Substitutions in a minibinder against a TonB C-terminal domain-containing protein

The target was a TonB C-terminal domain-containing protein from Sphingomonas sp. LM7.

Target sequence: MDAMTRSADAAAVAAIPRAIAAAPEKGTVFPRQIYMPDLSDLYPPSALREEQQGRVHLKCTLAVAGTLKDCAVALSSGVAALDAAAFEVAKLARYSPKIVDRVPEESQVILPVLWMIME

Starting binder: MKNKYFFLFVFLYDKLGKQSKEEMVEQFMEEFRNKLKRKLKRRSDGGELEKKVREKLEDFIDDYLDWAKSLN

The two are predicted to dock like this:
């Protein structure tokens, strides 16, 4: 977990200044994914055993540094384990911030997490 | 053999429900292909998997857009 967090932060530190510099002088650039490690093991084992699937919508603040903070459940999957795992995914994800006229801003985001099993 | 997946997306809250479905589907499929390139090498049914994932993502996007509209 610490190693993944360090990698996620390093990716954001590298990418965000480039995104700001590349942004148009006028206009809005929407958040884009910078980092998400291979998290196939984040599927809760209990939910996997019971073949539970679903979606969780989190409402979070996307910080200028690219982290998601102050997350809350906006739409529950109906499965507590899947809801909880969505928070763990949010801790590891990094996004470039909203950029308005080359100025990065905090923003409110909806973070849908879709948990799916395919045969 | 069953495979586990998750998808993570982000949308600006003040733009909720204003996205084009077609653009969302293509963005999600691009992310899926990029995320799972190595796993697709191990499946002879890669084209069928991609088709099934697209169908599920389209259903998800319909539900998301309906949900987002209910907030406005």
């Amino acid at each position: 977990m610490d190693a993944m967090t360090r990698s996620a932060d390093a990716a954001a530190v590298a990418a965000i200044p480039r995104a700001i510099a590349a942004a148009p002088e006028k206009g809005t650039v929407f958040p884009r994914q910078i980092y998400m490690p291979d998290l196939s093991d984040l599927y809760p084992p209990s939910a996997l055993r019971e073949e539970q699937q679903g979606r969780v919508h989190l409402k979070c603040t996307l910080a200028v540094a690219g982290t998601l903070k102050d997350c809350a459940v906006a739409l529950s999957s109906g499965v507590a384990a899947l809801d909880a795992a969505a928070f763990e995914v949010a801790k590891l994800a990094r996004y470039s911030p909203k950029i308005v006229d080359r100025v990065p801003e905090e923003s409110q985001v909806i973070l849908p997490v879709l948990w799916m099993i395919m045969e | 053999m069953k495979n586990k997946y998750f998808f993570l997306f982000v949308f600006l809250y003040d733009k909720l429900g204003k996205q084009s479905k077609e653009e969302m589907v293509e963005q999600f499929m691009e992310e899926f292909r990029n995320k799972l390139k190595r796993k697709l090498k191990r499946r002879s049914d890669g084209g069928e998997l991609e088709k099934k994932v697209r169908e599920k993502l389209e259903d998800f996007i319909d539900d998301y857009l309906d949900w987002a509209k209910s907030l406005n």

All structures and outcomes described here were computational predictions, and no affinity was measured.

The first mutant, L49F/F60Y, changed the binder's second helix, where L49 grazed target M118 and F60 lay against target R55, P112 and L114. The modelled interface was of similar quality, and the starting design remained the baseline. Y60 hydrogen-bonded to target H57, but a lost backbone bond to target P112 may have offset this.

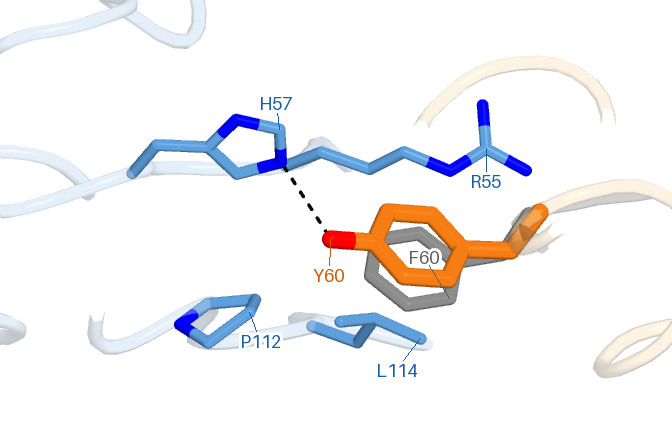
F60Y is shown with target R55, H57, P112 and L114 (old side chain gray, new orange, target blue). These views use one predicted model apiece and draw its polar contacts as dashes; some don't hold up in repeat predictions, and the text doesn't count them.

Y5Q/V10R/L12Y/K52L replaced binder residues touching target M116 (Y5), M118 (Y5, K52), Y95, V109 and L111 (V10), and F30, P31 and K98 (L12). It was computed to be strongly unfavorable. No reliable pose emerged, possibly because arginine brought charge into a hydrophobic patch.

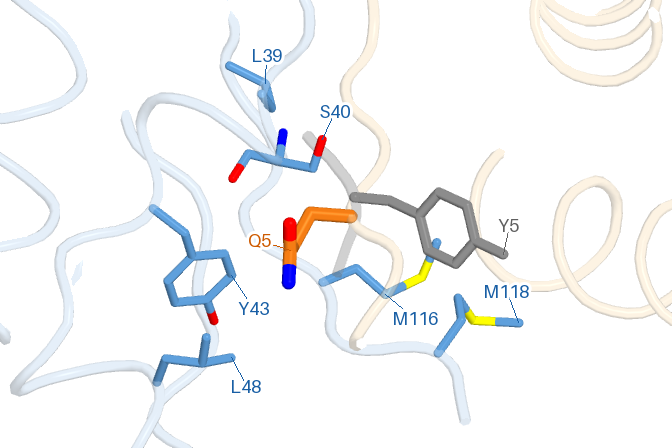
Y5Q is shown with target Y43, L48, M116 and M118.

F6Y/L12I/R43E/K56L altered strand residue F6, which sat among target M36, L39, V89 and W115, along with binder L12, noncontacting R43, and K56, which met target M116 and M118. It was expected to reduce affinity. The pose was too uncertain to suggest why.

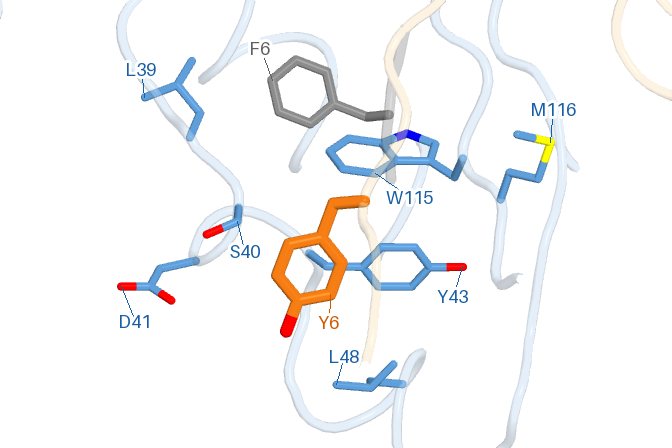
F6Y is overlaid on the earlier pose near target L39, Y43 and W115.

K52R/K56R exchanged two second-helix lysines lying against target M118. The modelled interface improved, making this the baseline. R52 hydrogen-bonded to the backbone of target E119 and R56 to target Q53, probably helped by arginine's longer reach and additional donors.

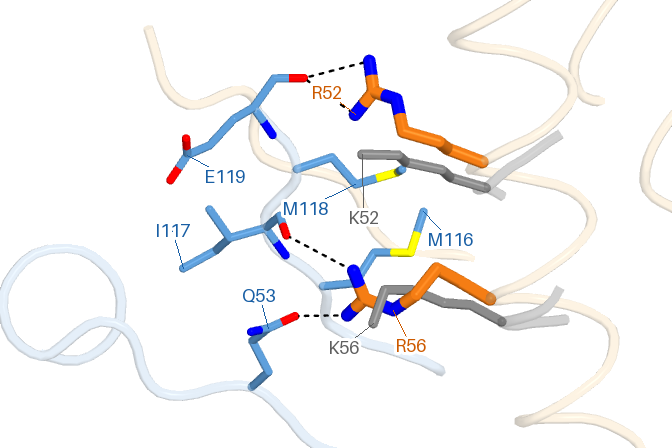
K52R and K56R appear beside target Q53, M116, M118 and E119.

F6P/V10F/L16D/Y64F changed two hydrophobic strand anchors, loop residue L16 on target I110, and helix residue Y64 on target H57 and P112. It was computed to be favorable and was carried forward. The strand slid two residues along its partner, so binder F7 paired with target M116 instead of L114. P6 met target Y43 and L48, L8 inherited most of the former F6 pocket, and F10 nestled among target M36, L39, V89 and V113. D16 formed a salt bridge with target K98. The new register may have fitted better, although no single substitution could be credited.

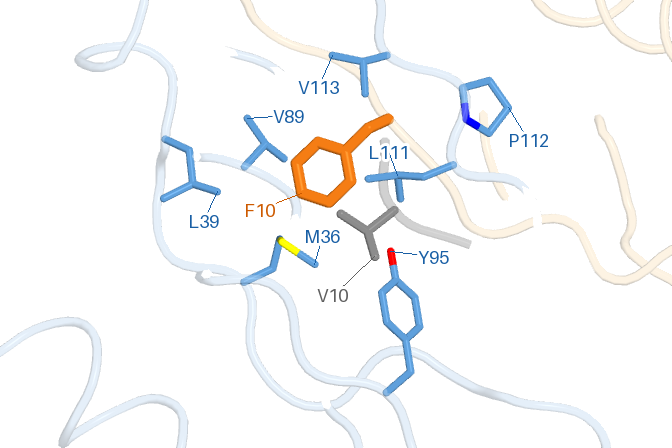
V10F is shown with target M36, L39, V89 and V113, with the old binder overlaid on the new pose.

F10D/L57E put acids in place of pocket residue F10 and helix residue L57, which touched target M116. The modelled interface deteriorated sharply. The pose shifted, D10 hydrogen-bonded to target Q33 and Y95, and E57 made no lasting contact. Polar bonds apparently could not replace hydrophobic burial.

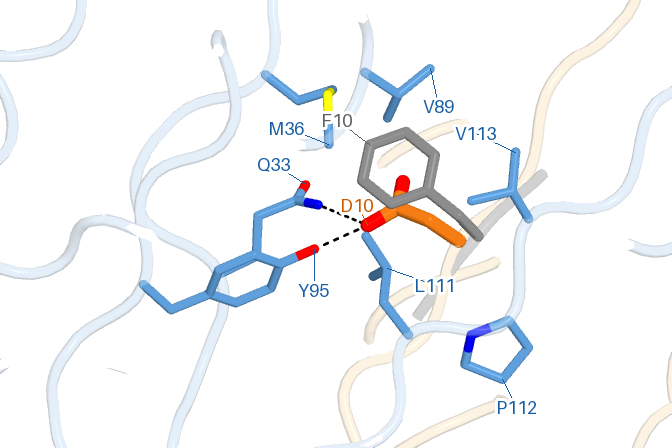
F10D appears with target Q33, V89, Y95 and L111.

Y5A/D63N removed a binder ring resting on target M118 and a charge paired with target R55. Reduced affinity was expected. A5 retained the backbone bond but lost the packing, while N63 only brushed target R55. Either loss could have been responsible.

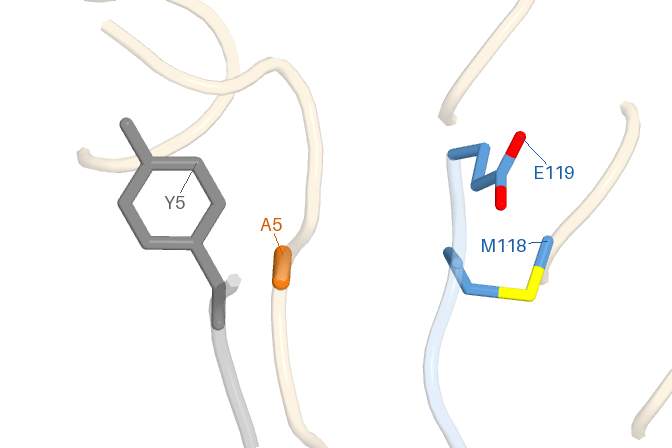
Y5A is shown beside target M118 and E119.

F9Y/D14E/F64Q changed F9, backbone-paired with target L114, loop residue D14 on target F30, and F64 on target H57, I110 and P112. The combination was computed to be highly unfavorable. E14 took over the salt bridge to target K98 from binder D16, and Q64 hydrogen-bonded to target H57 but left I110. Losing aromatic cover there was a plausible cause.

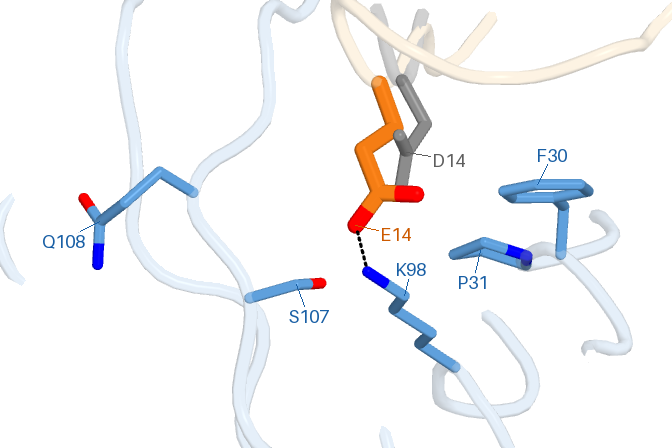
D14E is shown near target F30 and K98.

F7I/F9H/R52H altered strand residues paired with target M116 and L114, plus the arginine bonded to target E119. The modelled interface deteriorated. Strand pairing survived, but H52 lacked the arginine's hydrogen bond and the salt bridge to target K98 disappeared, both possible contributors.

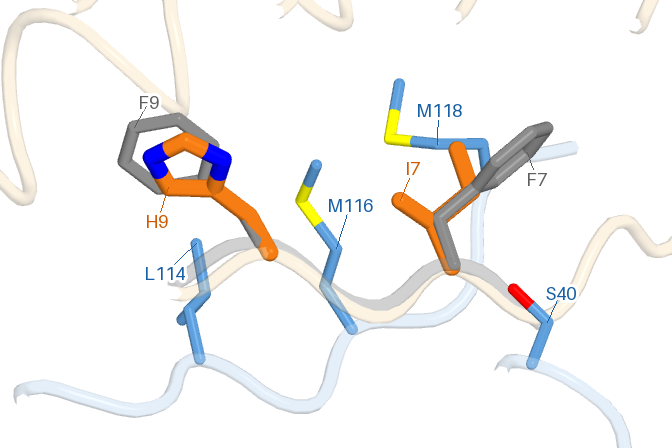
F7I and F9H appear with target L114, M116 and M118.

L8Y/K35Q/W67L replaced L8, seated among target L39, V89 and W115, first-helix K35, paired with target D38, and second-helix W67, which covered target H57, A74, L75 and I110. It was computed to be unfavorable. Y8 bonded to the backbone of target L39 but left V89, Q35 lost the salt bridge, and L67 scarcely reached the target, suggesting losses at several sites.

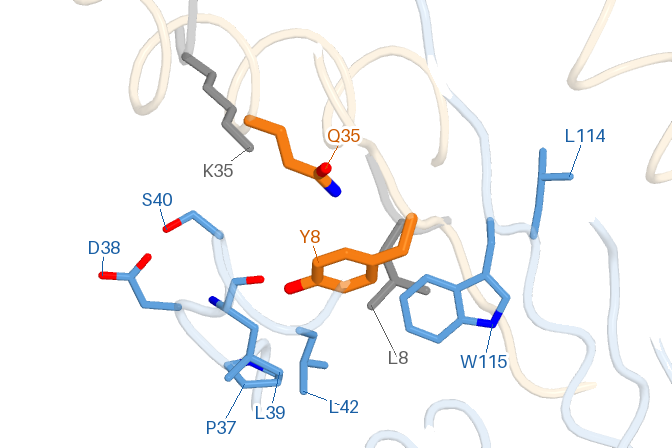
L8Y and K35Q are shown with target D38, L39 and W115.

F7L/Y13F/L49F changed F7 on target M116 and M118, loop residue Y13 on target I110, and L49 on target M118. It was expected to enhance affinity and became the baseline. L7 and F13 preserved their predecessors' contacts, while F49 also reached target E119. That packing may have helped, although L49F had brought no gain alongside F60Y in the earlier register.

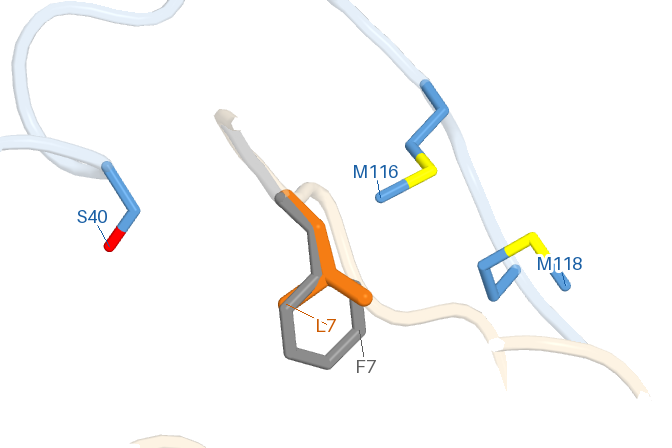
F7L appears beside target S40, M116 and M118.

L8Q/F13P/E31Q/K35Q altered pocket residue L8, F13, backbone-paired with target I110, and first-helix residues touching target M36 and D38. A large reduction in affinity was expected. Q8 brought an amide into a nonpolar site, P13 lost the backbone bond, consistent with proline's lack of an amide hydrogen, and Q35 gave up the salt bridge. Each probably carried a cost.

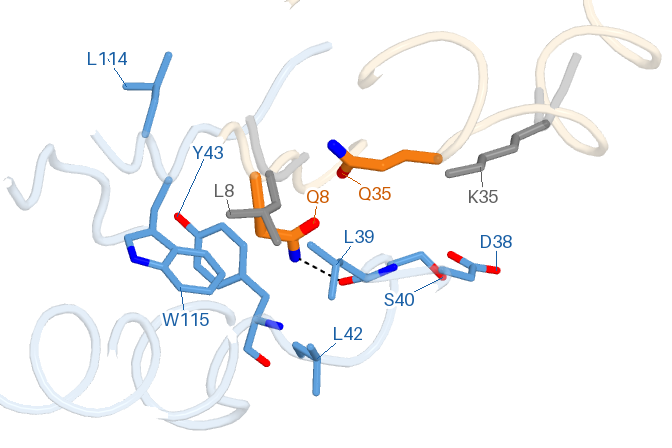
L8Q and K35Q appear with target D38, L39 and W115.

L8I/W67F revisited the leucine beside target W115 and the tryptophan beside target L75. The result was computed to be roughly neutral, and the baseline stood. I8 traded target V89 for L42 and Y43, while F67 kept only target H57. Both changes may have been tolerated, or their effects may have cancelled.

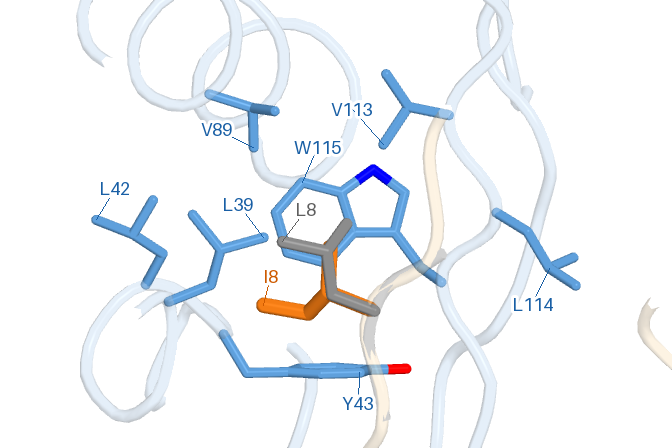
L8I is shown among target L39, L42, Y43, V89 and W115.

L7I/R56I replaced two binder residues covering target M116 and M118. The modelled interface deteriorated. Both isoleucines still touched these methionines, but I56 lacked the arginine's contact with target L114, and binder F49 and L57 lost packing. Isoleucine's branched shape may have fitted less well, particularly in the helix.

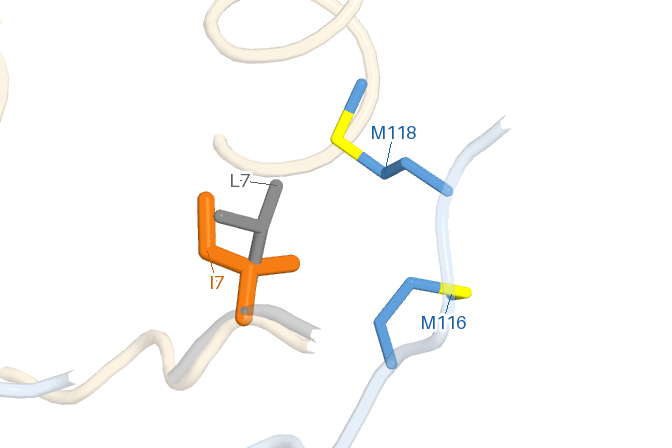
L7I is shown against target M116 and M118.

L8F/E31Y/L57I/F64Y changed the pocket leucine and the binder residues on target M36 (E31), M116 (L57), and H57, I110 and P112 (F64). It was expected to reduce affinity. F8 and Y31 made broader contacts around target P37 and L39, but binder F10, L12 and F13 each lost a packing partner. The added bulk may have unsettled the strand.

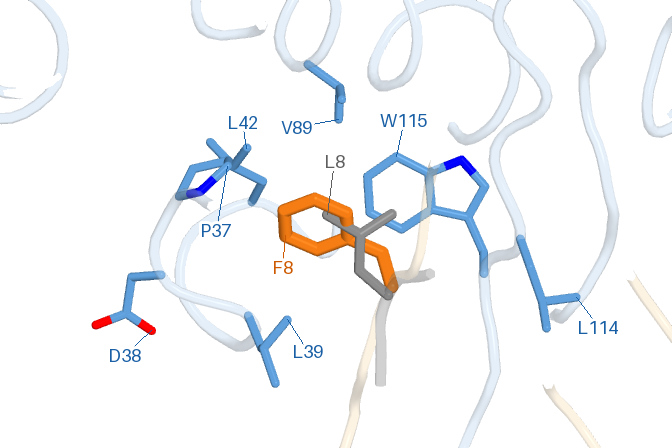
L8F appears among target P37, L39, V89 and W115.

L12K/E23T replaced loop residue L12, surrounded by target P31, L68, Y95 and V109, and first-helix E23, which had no persistent contact. The pair was computed to be unfavorable. K12 bonded to the backbone of target P31 but lost target L68. Charge in this hydrophobic site was the likelier cause, although E23T was not tested alone.

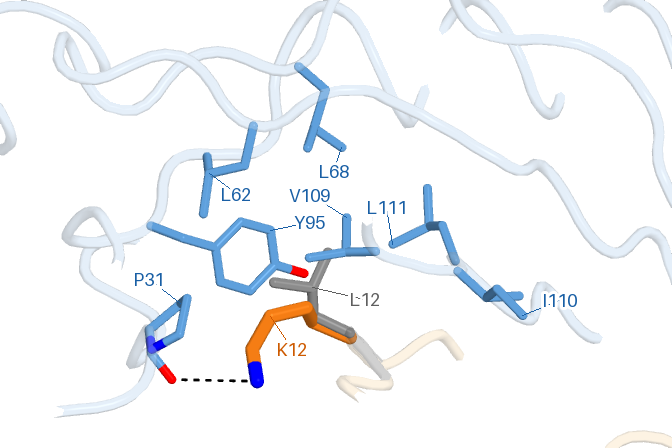
L12K is shown with target P31, L68, Y95 and V109.

The best design overall carried F6P/F7L/V10F/Y13F/L16D/L49F/K52R/K56R/Y64F. Its interface was modelled with confidence and was greatly improved over the start.

Final binder: MKNKYPLLFFFLFDKDGKQSKEEMVEQFMEEFRNKLKRKLKRRSDGGEFEKRVRERLEDFIDDFLDWAKSLN

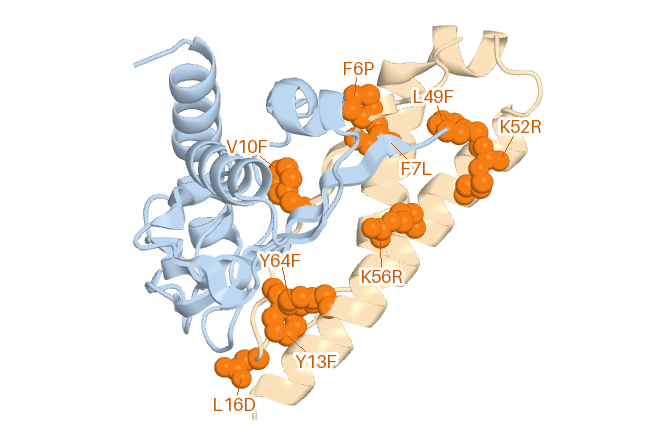
The final complex is shown with the target pale blue, the binder pale orange and the substituted side chains as orange spheres.

The predictions favored a binder that paired through its backbone at positions 5, 7, 9, 11 and 13 with target M118, M116, L114, P112 and I110. Between these, they favored nonpolar side chains: proline at 6 against target Y43 and L48, leucine or perhaps isoleucine at 8 against target L39 and W115, phenylalanine at 10 against target V89 and V113, and leucine at 12 against target L68 and Y95. The preferred second helix placed F49 and arginines 52 and 56 near the target's C-terminus, and aromatic rings at 60, 64 and 67 over target R55, H57, I110 and P112. Binder K35 supplied a positive partner for target D38.

The predictions disfavored mutants with charge at binder positions 10 or 12, an aromatic or polar residue at 8, isoleucine at 7, proline at 13, or glutamine at 35 or 64. These preferences were inferred from combined substitutions, but new hydrogen bonds repeatedly failed to compensate for lost hydrophobic packing.